Side-chain substitutions in a minibinder for the Blastopirellula RNA polymerase alpha subunit

The starting design is an 88-residue helical minibinder that sits with its second and third helices against the alpha subunit of DNA-directed RNA polymerase from Blastopirellula. The target sequence used here may represent a single domain of that protein.

Target sequence: MTRIPLNAAAQESESLMSKLEMSTAEIGLTVRTTNCLEERGIFTVRDLLNCTRADLLSISNFGEKTLEEVYASLESIGFYRKARQAMAV

Starting design: SKEEVEEVKREMLEEYAEQLSLLKAAPDNLPLAKFYYKQALIVVGKKLIEIRRVGGKITPEDLELRRELVSEAGDVFDKIEAAHAAAQ

Here is the predicted structure of the unmutated complex.
């Protein structure tokens, strides 16, 4: 069993928790994408992570390409989308 | 409180105006102008988030104000960008 040091794991968790309060404007999104999100009241990383894929795709002018931009930005700061189950995709 | 929310909105306008001023002062440096444009956007968004932290809510009126400020900064940046394209 590969062991991650307790200090490293705790430090990673605390770092990710502090990033939840980051603005969607701070994570490298285009101005267009940031405007789409903030006009719907989605202001923080926490707000984004509370949205489903369907919630985001319901936004005007927010399609699959914009969604991939959002996911890529979240991944760049350590938040990975969950692997899809082999069911509908 | 309502007083804390109004203070945050006042700070938002002051900090936004500072970034807008820096943007207007960088017409000959497109990367720097783009940086200040993005900073203006970030300032407004972070101050709106601060409203929630002091116990307020972000109202539709606040979202409209955001739209107006972002559009103002965008118009300034668009003019700078167009001037640089014309110089090519």
């Amino acid at each position: 069993m590969t062991r991650i040091p307790l200090n490293a794991a705790a430090q990673e968790s605390e770092s990710l928790m502090s990033k939840l309060e980051m603005s969607t404007a701070e994570i490298g999104l285009t101005v267009r994408t940031t405007n789409c999100l903030e006009e719907r009241g989605i202001f923080t990383v926490r707000d984004l992570l509370n949205c489903t894929r369907a919630d985001l795709l319901s936004i005007s002018n927010f399609g699959e390409k914009t969604l991939e931009e959002v996911y890529a930005s979240l991944e760049s700061i350590g938040f990975y989308r969950k692997a899809r189950q082999a069911m509908a995709v | 409180s309502k007083e804390e929310v109004e203070e945050v909105k006042r700070e938002m306008l002051e900090e936004y105006a500072e970034q807008l001023s820096l943007l207007k002062a960088a017409p000959d440096n497109l990367p720097l102008a783009k940086f200040y444009y993005k900073q203006a956007l970030i300032v407004v968004g972070k101050k709106l988030i601060e409203i929630r932290r002091v116990g307020g809510k972000i109202t539709p009126e606040d979202l409209e104000l955001r739209r107006e400020l972002v559009s103002e900064a965008g118009d300034v940046f668009d003019k700078i960008e167009a001037a640089h394209a014309a110089a090519q």

Helix 2 of the binder supplies most of the interface. Its Y37 and L41 rest on target V31, I42 lies against target A25 and E26, and K46 forms a salt bridge with that same glutamate. Further along, L48 meets target F43, I49 fits against target S23, F43 and T44, and R52 pairs with target D47. Binder I58, in the following loop, and L63, in helix 3, also touch target F43. Binder R66, in helix 3, makes a hydrogen bond to target N35 and a salt bridge with target E38.

All structures and outcomes described here are computational predictions, and none has been tested experimentally. Every substitution is in the binder, and each candidate is built from and compared with the working design, meaning the best design up to that point.

1. G45->E and K46->M, at adjacent positions in helix 2, give a large predicted loss. In the starting design G45 only grazes target E38 and F43, while K46 pairs with target E26. The candidate cannot be placed reliably on the target, so its contacts are unknown. A glutamate at 45 would plausibly crowd the interface and repel target E38, and methionine cannot form the salt bridge, but the two effects cannot be separated here.

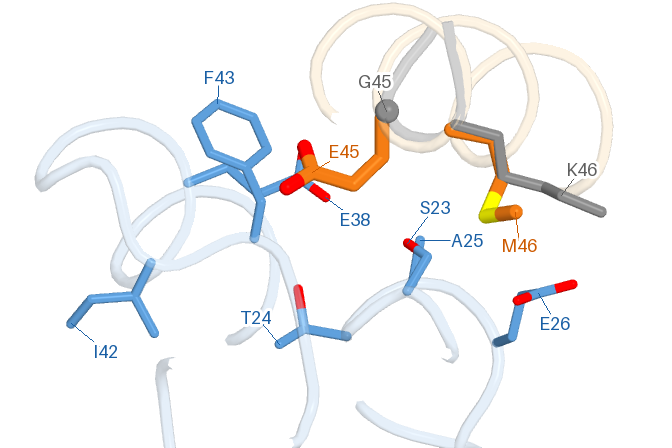
G45->E and K46->M overlaid on the working design's pose near target S23, E26, E38 and F43, with old side chains in gray, new ones in orange and target residues in blue. These views use one predicted model apiece and draw its polar contacts as dashes; only those that persist from model to model count as bonds in the text.

2. I49->R, in helix 2, is computed to be highly unfavorable. The isoleucine lies against target S23, F43 and T44, whereas the arginine candidate has no dependable binding pose. The likely explanation is that a long, charged side chain is a poor replacement for a compact hydrophobic one beside the aromatic ring of target F43.

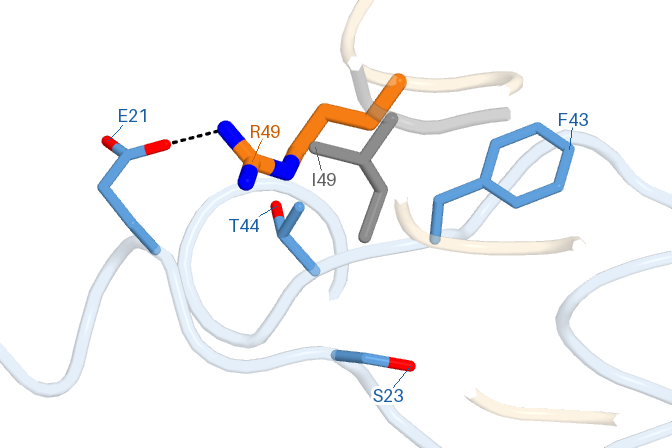
I49->R shown with target E21, S23, F43 and T44.

3. With I49->V in helix 2 and R66->M in helix 3, the candidate is expected to be a much weaker binder. Its position on the target is uncertain. Valine offers one carbon less to the surface formed by target S23, F43 and T44, and methionine can reproduce neither the arginine's hydrogen bond to target N35 nor its salt bridge with target E38. Either change could be responsible.

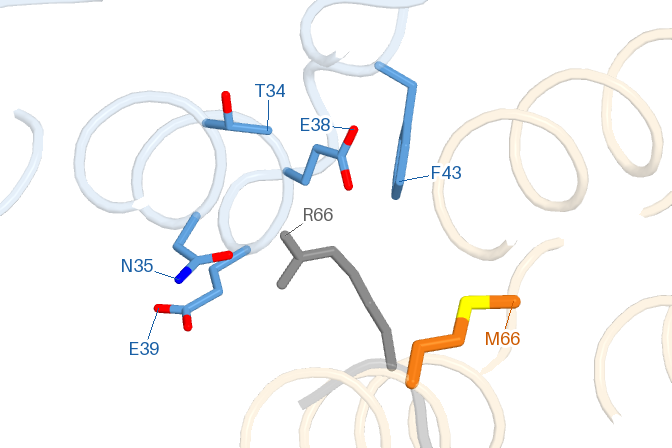
R66->M overlaid on the working design's pose, beside target N35, E38 and F43.

4. L48->M, in helix 2, yields a predicted gain. Methionine lies against target F43 as leucine does, and elsewhere binder K38 acquires a hydrogen bond to the backbone of target L29. The unbranched, more flexible side chain may adapt better to the ring and let the helix settle slightly differently, although that link is an inference. The working design now carries M48.

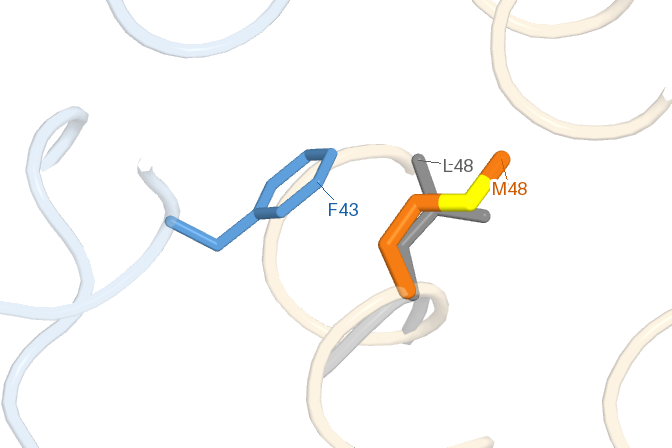
L48->M next to target F43.

5. M48->W, at the same position, produces a large predicted loss. Where methionine contacts target F43, tryptophan leaves the binder without a well-defined placement. Since leucine and methionine both fit here, the site appears to accept a medium-sized aliphatic side chain but to lack room for a rigid double ring. M48 is retained.

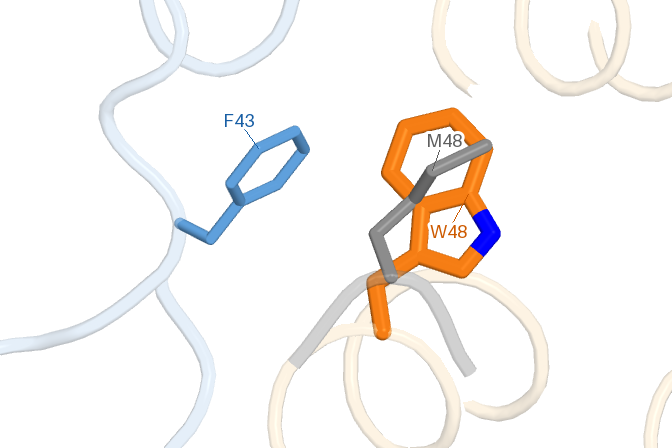
M48->W next to target F43.

6. S71->K, in helix 3, leaves predicted binding essentially unchanged. Neither serine nor lysine makes a lasting contact with the target, which is consistent with a position where extra length and positive charge find no partner. The substitution is not carried forward.

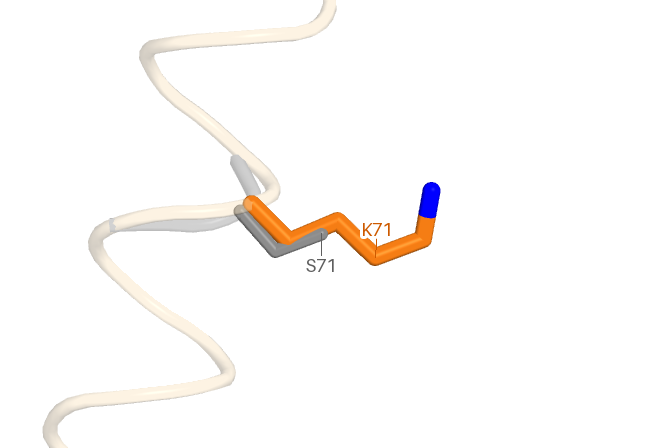
S71->K, with no target residue near enough to be drawn.

7. K46->R, in helix 2, is computed to be about neutral. Arginine lies against target E26 and forms a salt bridge with it, just as lysine does. The two basic side chains seem interchangeable here, suggesting that the positive charge matters more than the shape of the group bearing it. The working design keeps K46.

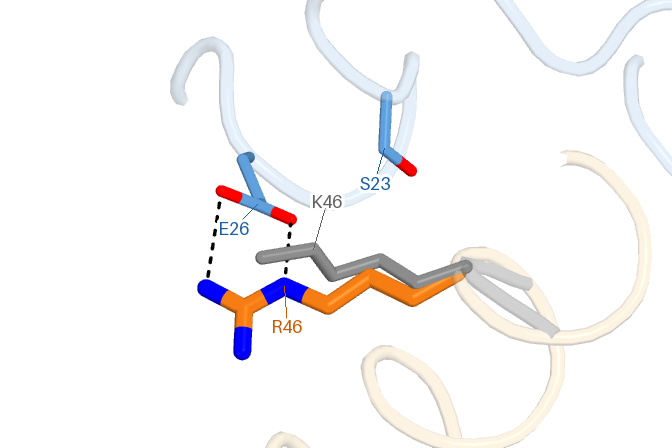
K46->R with target S23 and E26.

8. Combining I49->R in helix 2 with I58->L in the following loop results in a large predicted loss. R49 makes a hydrogen bond to the backbone of target E21 but gives up the isoleucine's packing against target S23, F43 and T44. L58 preserves the loop's contact with target F43. Because I49->R is highly unfavorable alone in candidate 2, it is the probable cause here too, and the new hydrogen bond apparently does not make up for the lost packing.

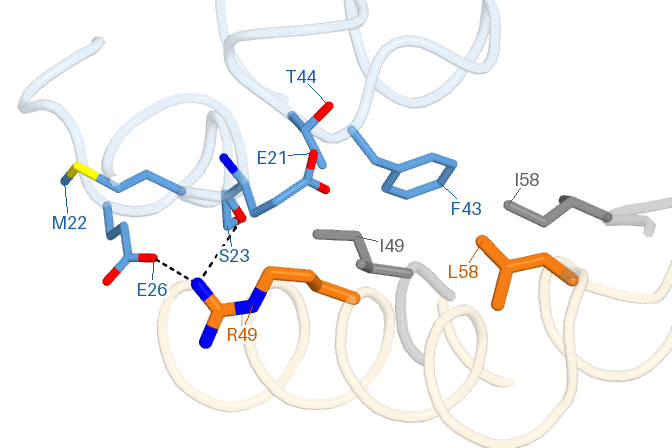
I49->R and I58->L among target E21, S23, F43 and T44.

9. L13->A in helix 1 and K46->D in helix 2 are together computed to be strongly unfavorable. Position 13 has no persistent target contact with either side chain. D46 loses the salt bridge with target E26 and only brushes target S23, while binder K38 trades its hydrogen bond to the target L29 backbone for contact with target V31. Placing an acid near target E26 is a plausible cause, though the smaller alanine could also loosen the binder's own fold.

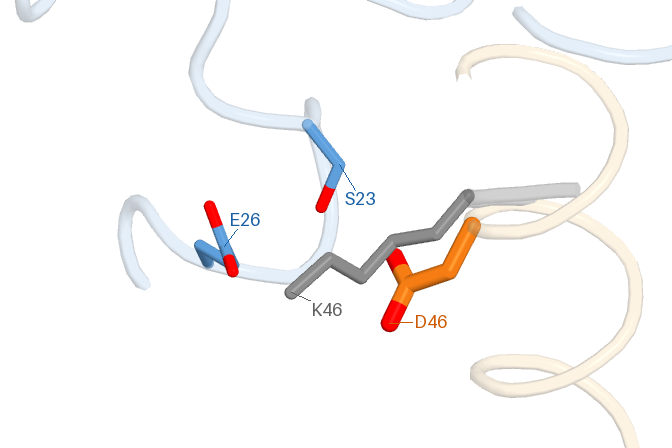
K46->D with target S23 and E26.

10. The candidate carrying L22->K, in helix 1, is expected to be a stronger binder. Neither residue is in steady contact with the target, so the contacts do not explain the result. Added positive charge might complement the acidic binding site, or lysine might simply suit this part of the binder better. K22 joins M48 in the working design.

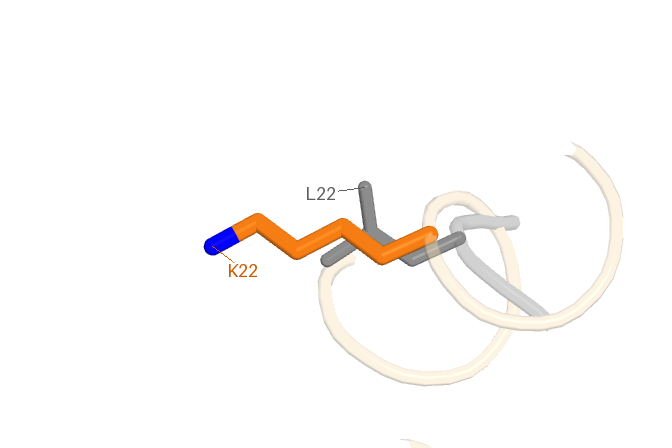
L22->K, with no target residue within drawing range.

11. A candidate with I42->H in helix 2 and R66->L in helix 3 shows a large predicted loss. No reliable arrangement of the complex emerges. Histidine puts a more polar ring where isoleucine lies against target A25 and E26, and leucine has no means of bonding to target N35 or pairing with target E38. Both substitutions alter existing contacts, so neither can be singled out.

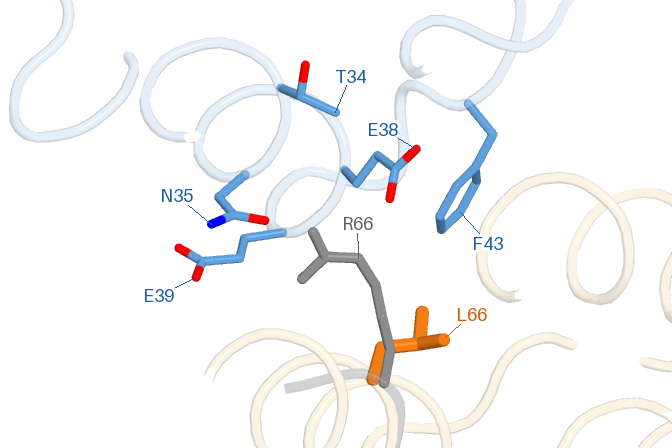
R66->L overlaid on the working design's pose, near target N35, E38 and F43.

12. L63->W and R66->K, both in helix 3, are expected to make a far weaker binder. Tryptophan keeps the leucine's contact with target F43 and extends to target E38 and G41. Lysine maintains the salt bridge with target E38 and touches target F43, but the hydrogen bond to target N35 is gone. The cost may come from that missing bond, from the bulk of tryptophan, or from both. Touching more of the target does not in itself improve the prediction.

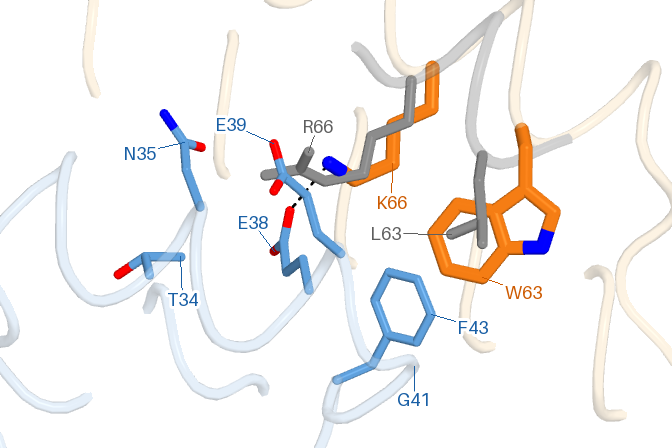
L63->W and R66->K with target N35, E38, G41 and F43.

13. Introducing L41->E and K46->F into helix 2 brings a large predicted loss. The candidate has no trustworthy pose from which to read new contacts. In the working design L41 covers target V31 and K46 pairs with target E26. The substitutions would set a charge against a hydrophobic residue and a hydrophobic ring against a charged one, so a mismatch at either site could account for the outcome.

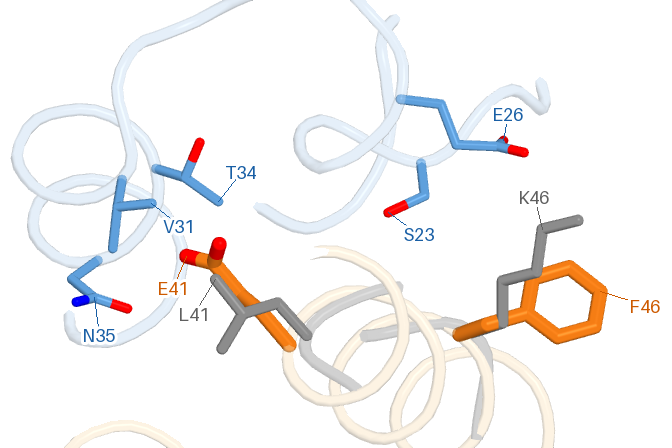
L41->E and K46->F overlaid on the working design's pose, with target S23, E26, V31 and T34.

14. Y37->W in helix 2, paired with R66->M in helix 3, is computed to be very unfavorable. How this candidate would sit on the target is unresolved. Tryptophan enlarges the ring that rests on target V31, and methionine removes the polar links to target N35 and E38. Candidates 3 and 11 also lose a defined pose when position 66 becomes nonpolar, which points toward the arginine, although it is never changed alone.

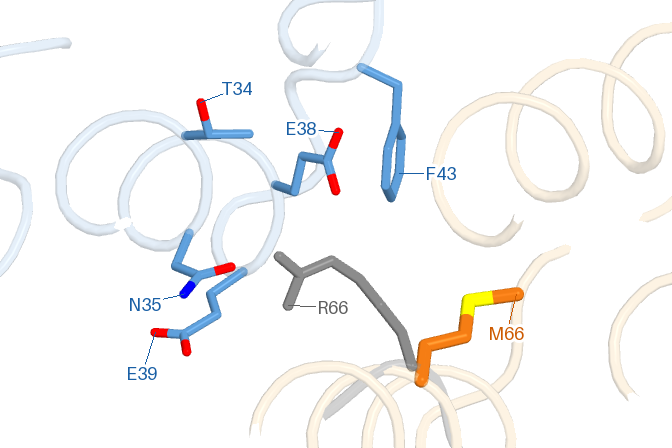
R66->M overlaid on the working design's pose, with target T34, N35, E38 and E39.

15. With Y37->F and K46->F in helix 2, the design is expected to bind much more weakly. F37 still rests on target V31. F46 lies against target S23 and E26 but cannot form the salt bridge, and new contacts from binder K38 to target V31 and from binder L41 to target T34 do not compensate. The missing charge at 46 is the more evident explanation and agrees with the other variants there, but an effect of losing the tyrosine hydroxyl is not excluded.

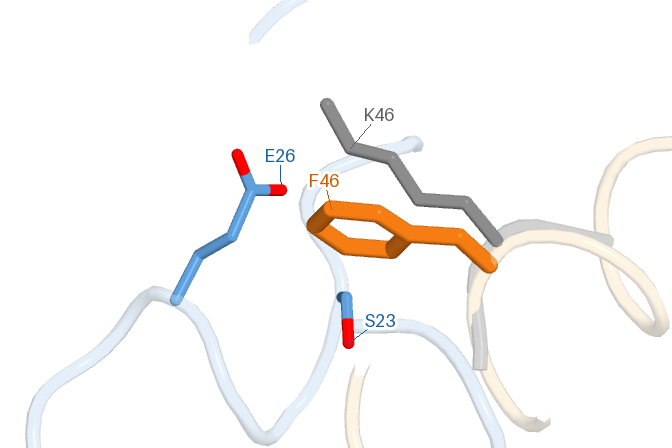
K46->F with target S23 and E26.

16. Y16->F in helix 1 and G45->S in helix 2 are jointly computed to be favorable. Position 16 makes no consistent target contact before or after. Glycine at 45 only skims target S23, E38 and F43, whereas serine forms hydrogen bonds to target S23 and E38. Serine seems small enough to fit and can donate a hydrogen bond to the acid that the glutamate of candidate 1 would repel. These bonds are a likely source of the gain, though Y16->F may contribute. Both substitutions enter the working design.

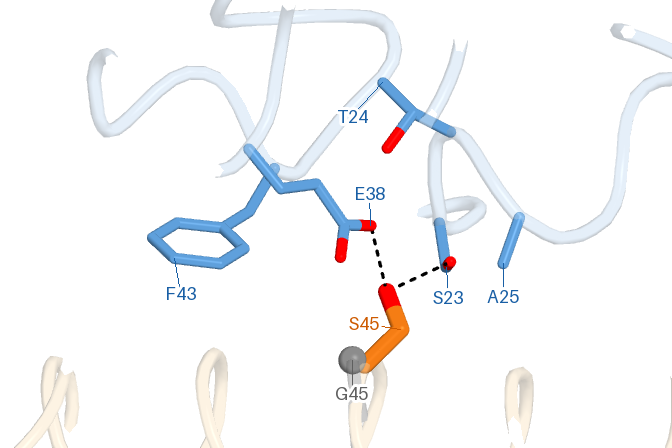
G45->S with target S23, T24, A25, E38 and F43.

Candidate 16 is the best design of the series and is expected to be a much stronger binder than the starting design. It differs from the start by Y16->F, L22->K, G45->S and L48->M, and its interface is predicted with confidence.

Final design: SKEEVEEVKREMLEEFAEQLSKLKAAPDNLPLAKFYYKQALIVVSKKMIEIRRVGGKITPEDLELRRELVSEAGDVFDKIEAAHAAAQ

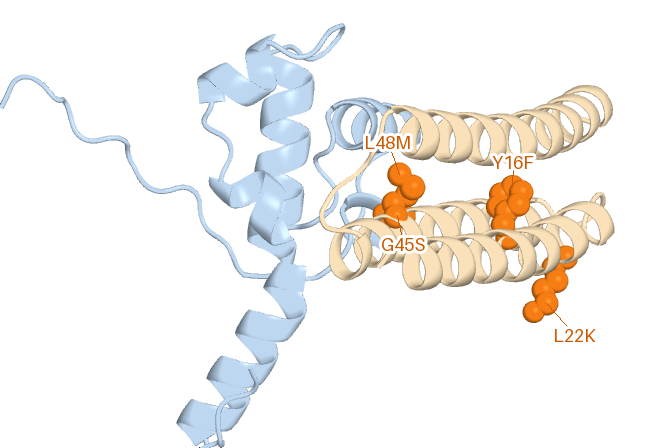
The whole final complex, with the target in pale blue, the binder in pale orange and the side chains that differ from the start as orange spheres.

The predictions favor a binder that covers two hydrophobic spots on this target, F43 and V31, with side chains of suitable size. Around target F43, that means methionine at binder position 48, in preference to leucine, together with isoleucine at 49 and 58. Target V31 is covered by binder Y37 and L41, and binder I42 lies against target A25 and E26. These three binder residues and I58 are changed only alongside other positions, so their individual tolerances remain uncertain.

Around this packing, the favored designs meet the target's acids with positive charge: lysine or arginine at 46 for target E26, arginine at 66 for target E38 and nearby N35, and R52, which is never varied, for target D47. The best design also has a small hydrogen-bonding residue, serine, at 45 between target S23 and E38, and a hydrogen bond from binder K38 to the target L29 backbone. Away from the interface, lysine is preferred to leucine at 22, for reasons the contacts do not reveal.

The predictions argue most directly against tryptophan at 48 and arginine at 49. With less certainty, because the evidence comes from paired substitutions, they also disfavor acidic residues at 41, 45 or 46, removal of the positive charge at 46, and replacement of the arginine at 66.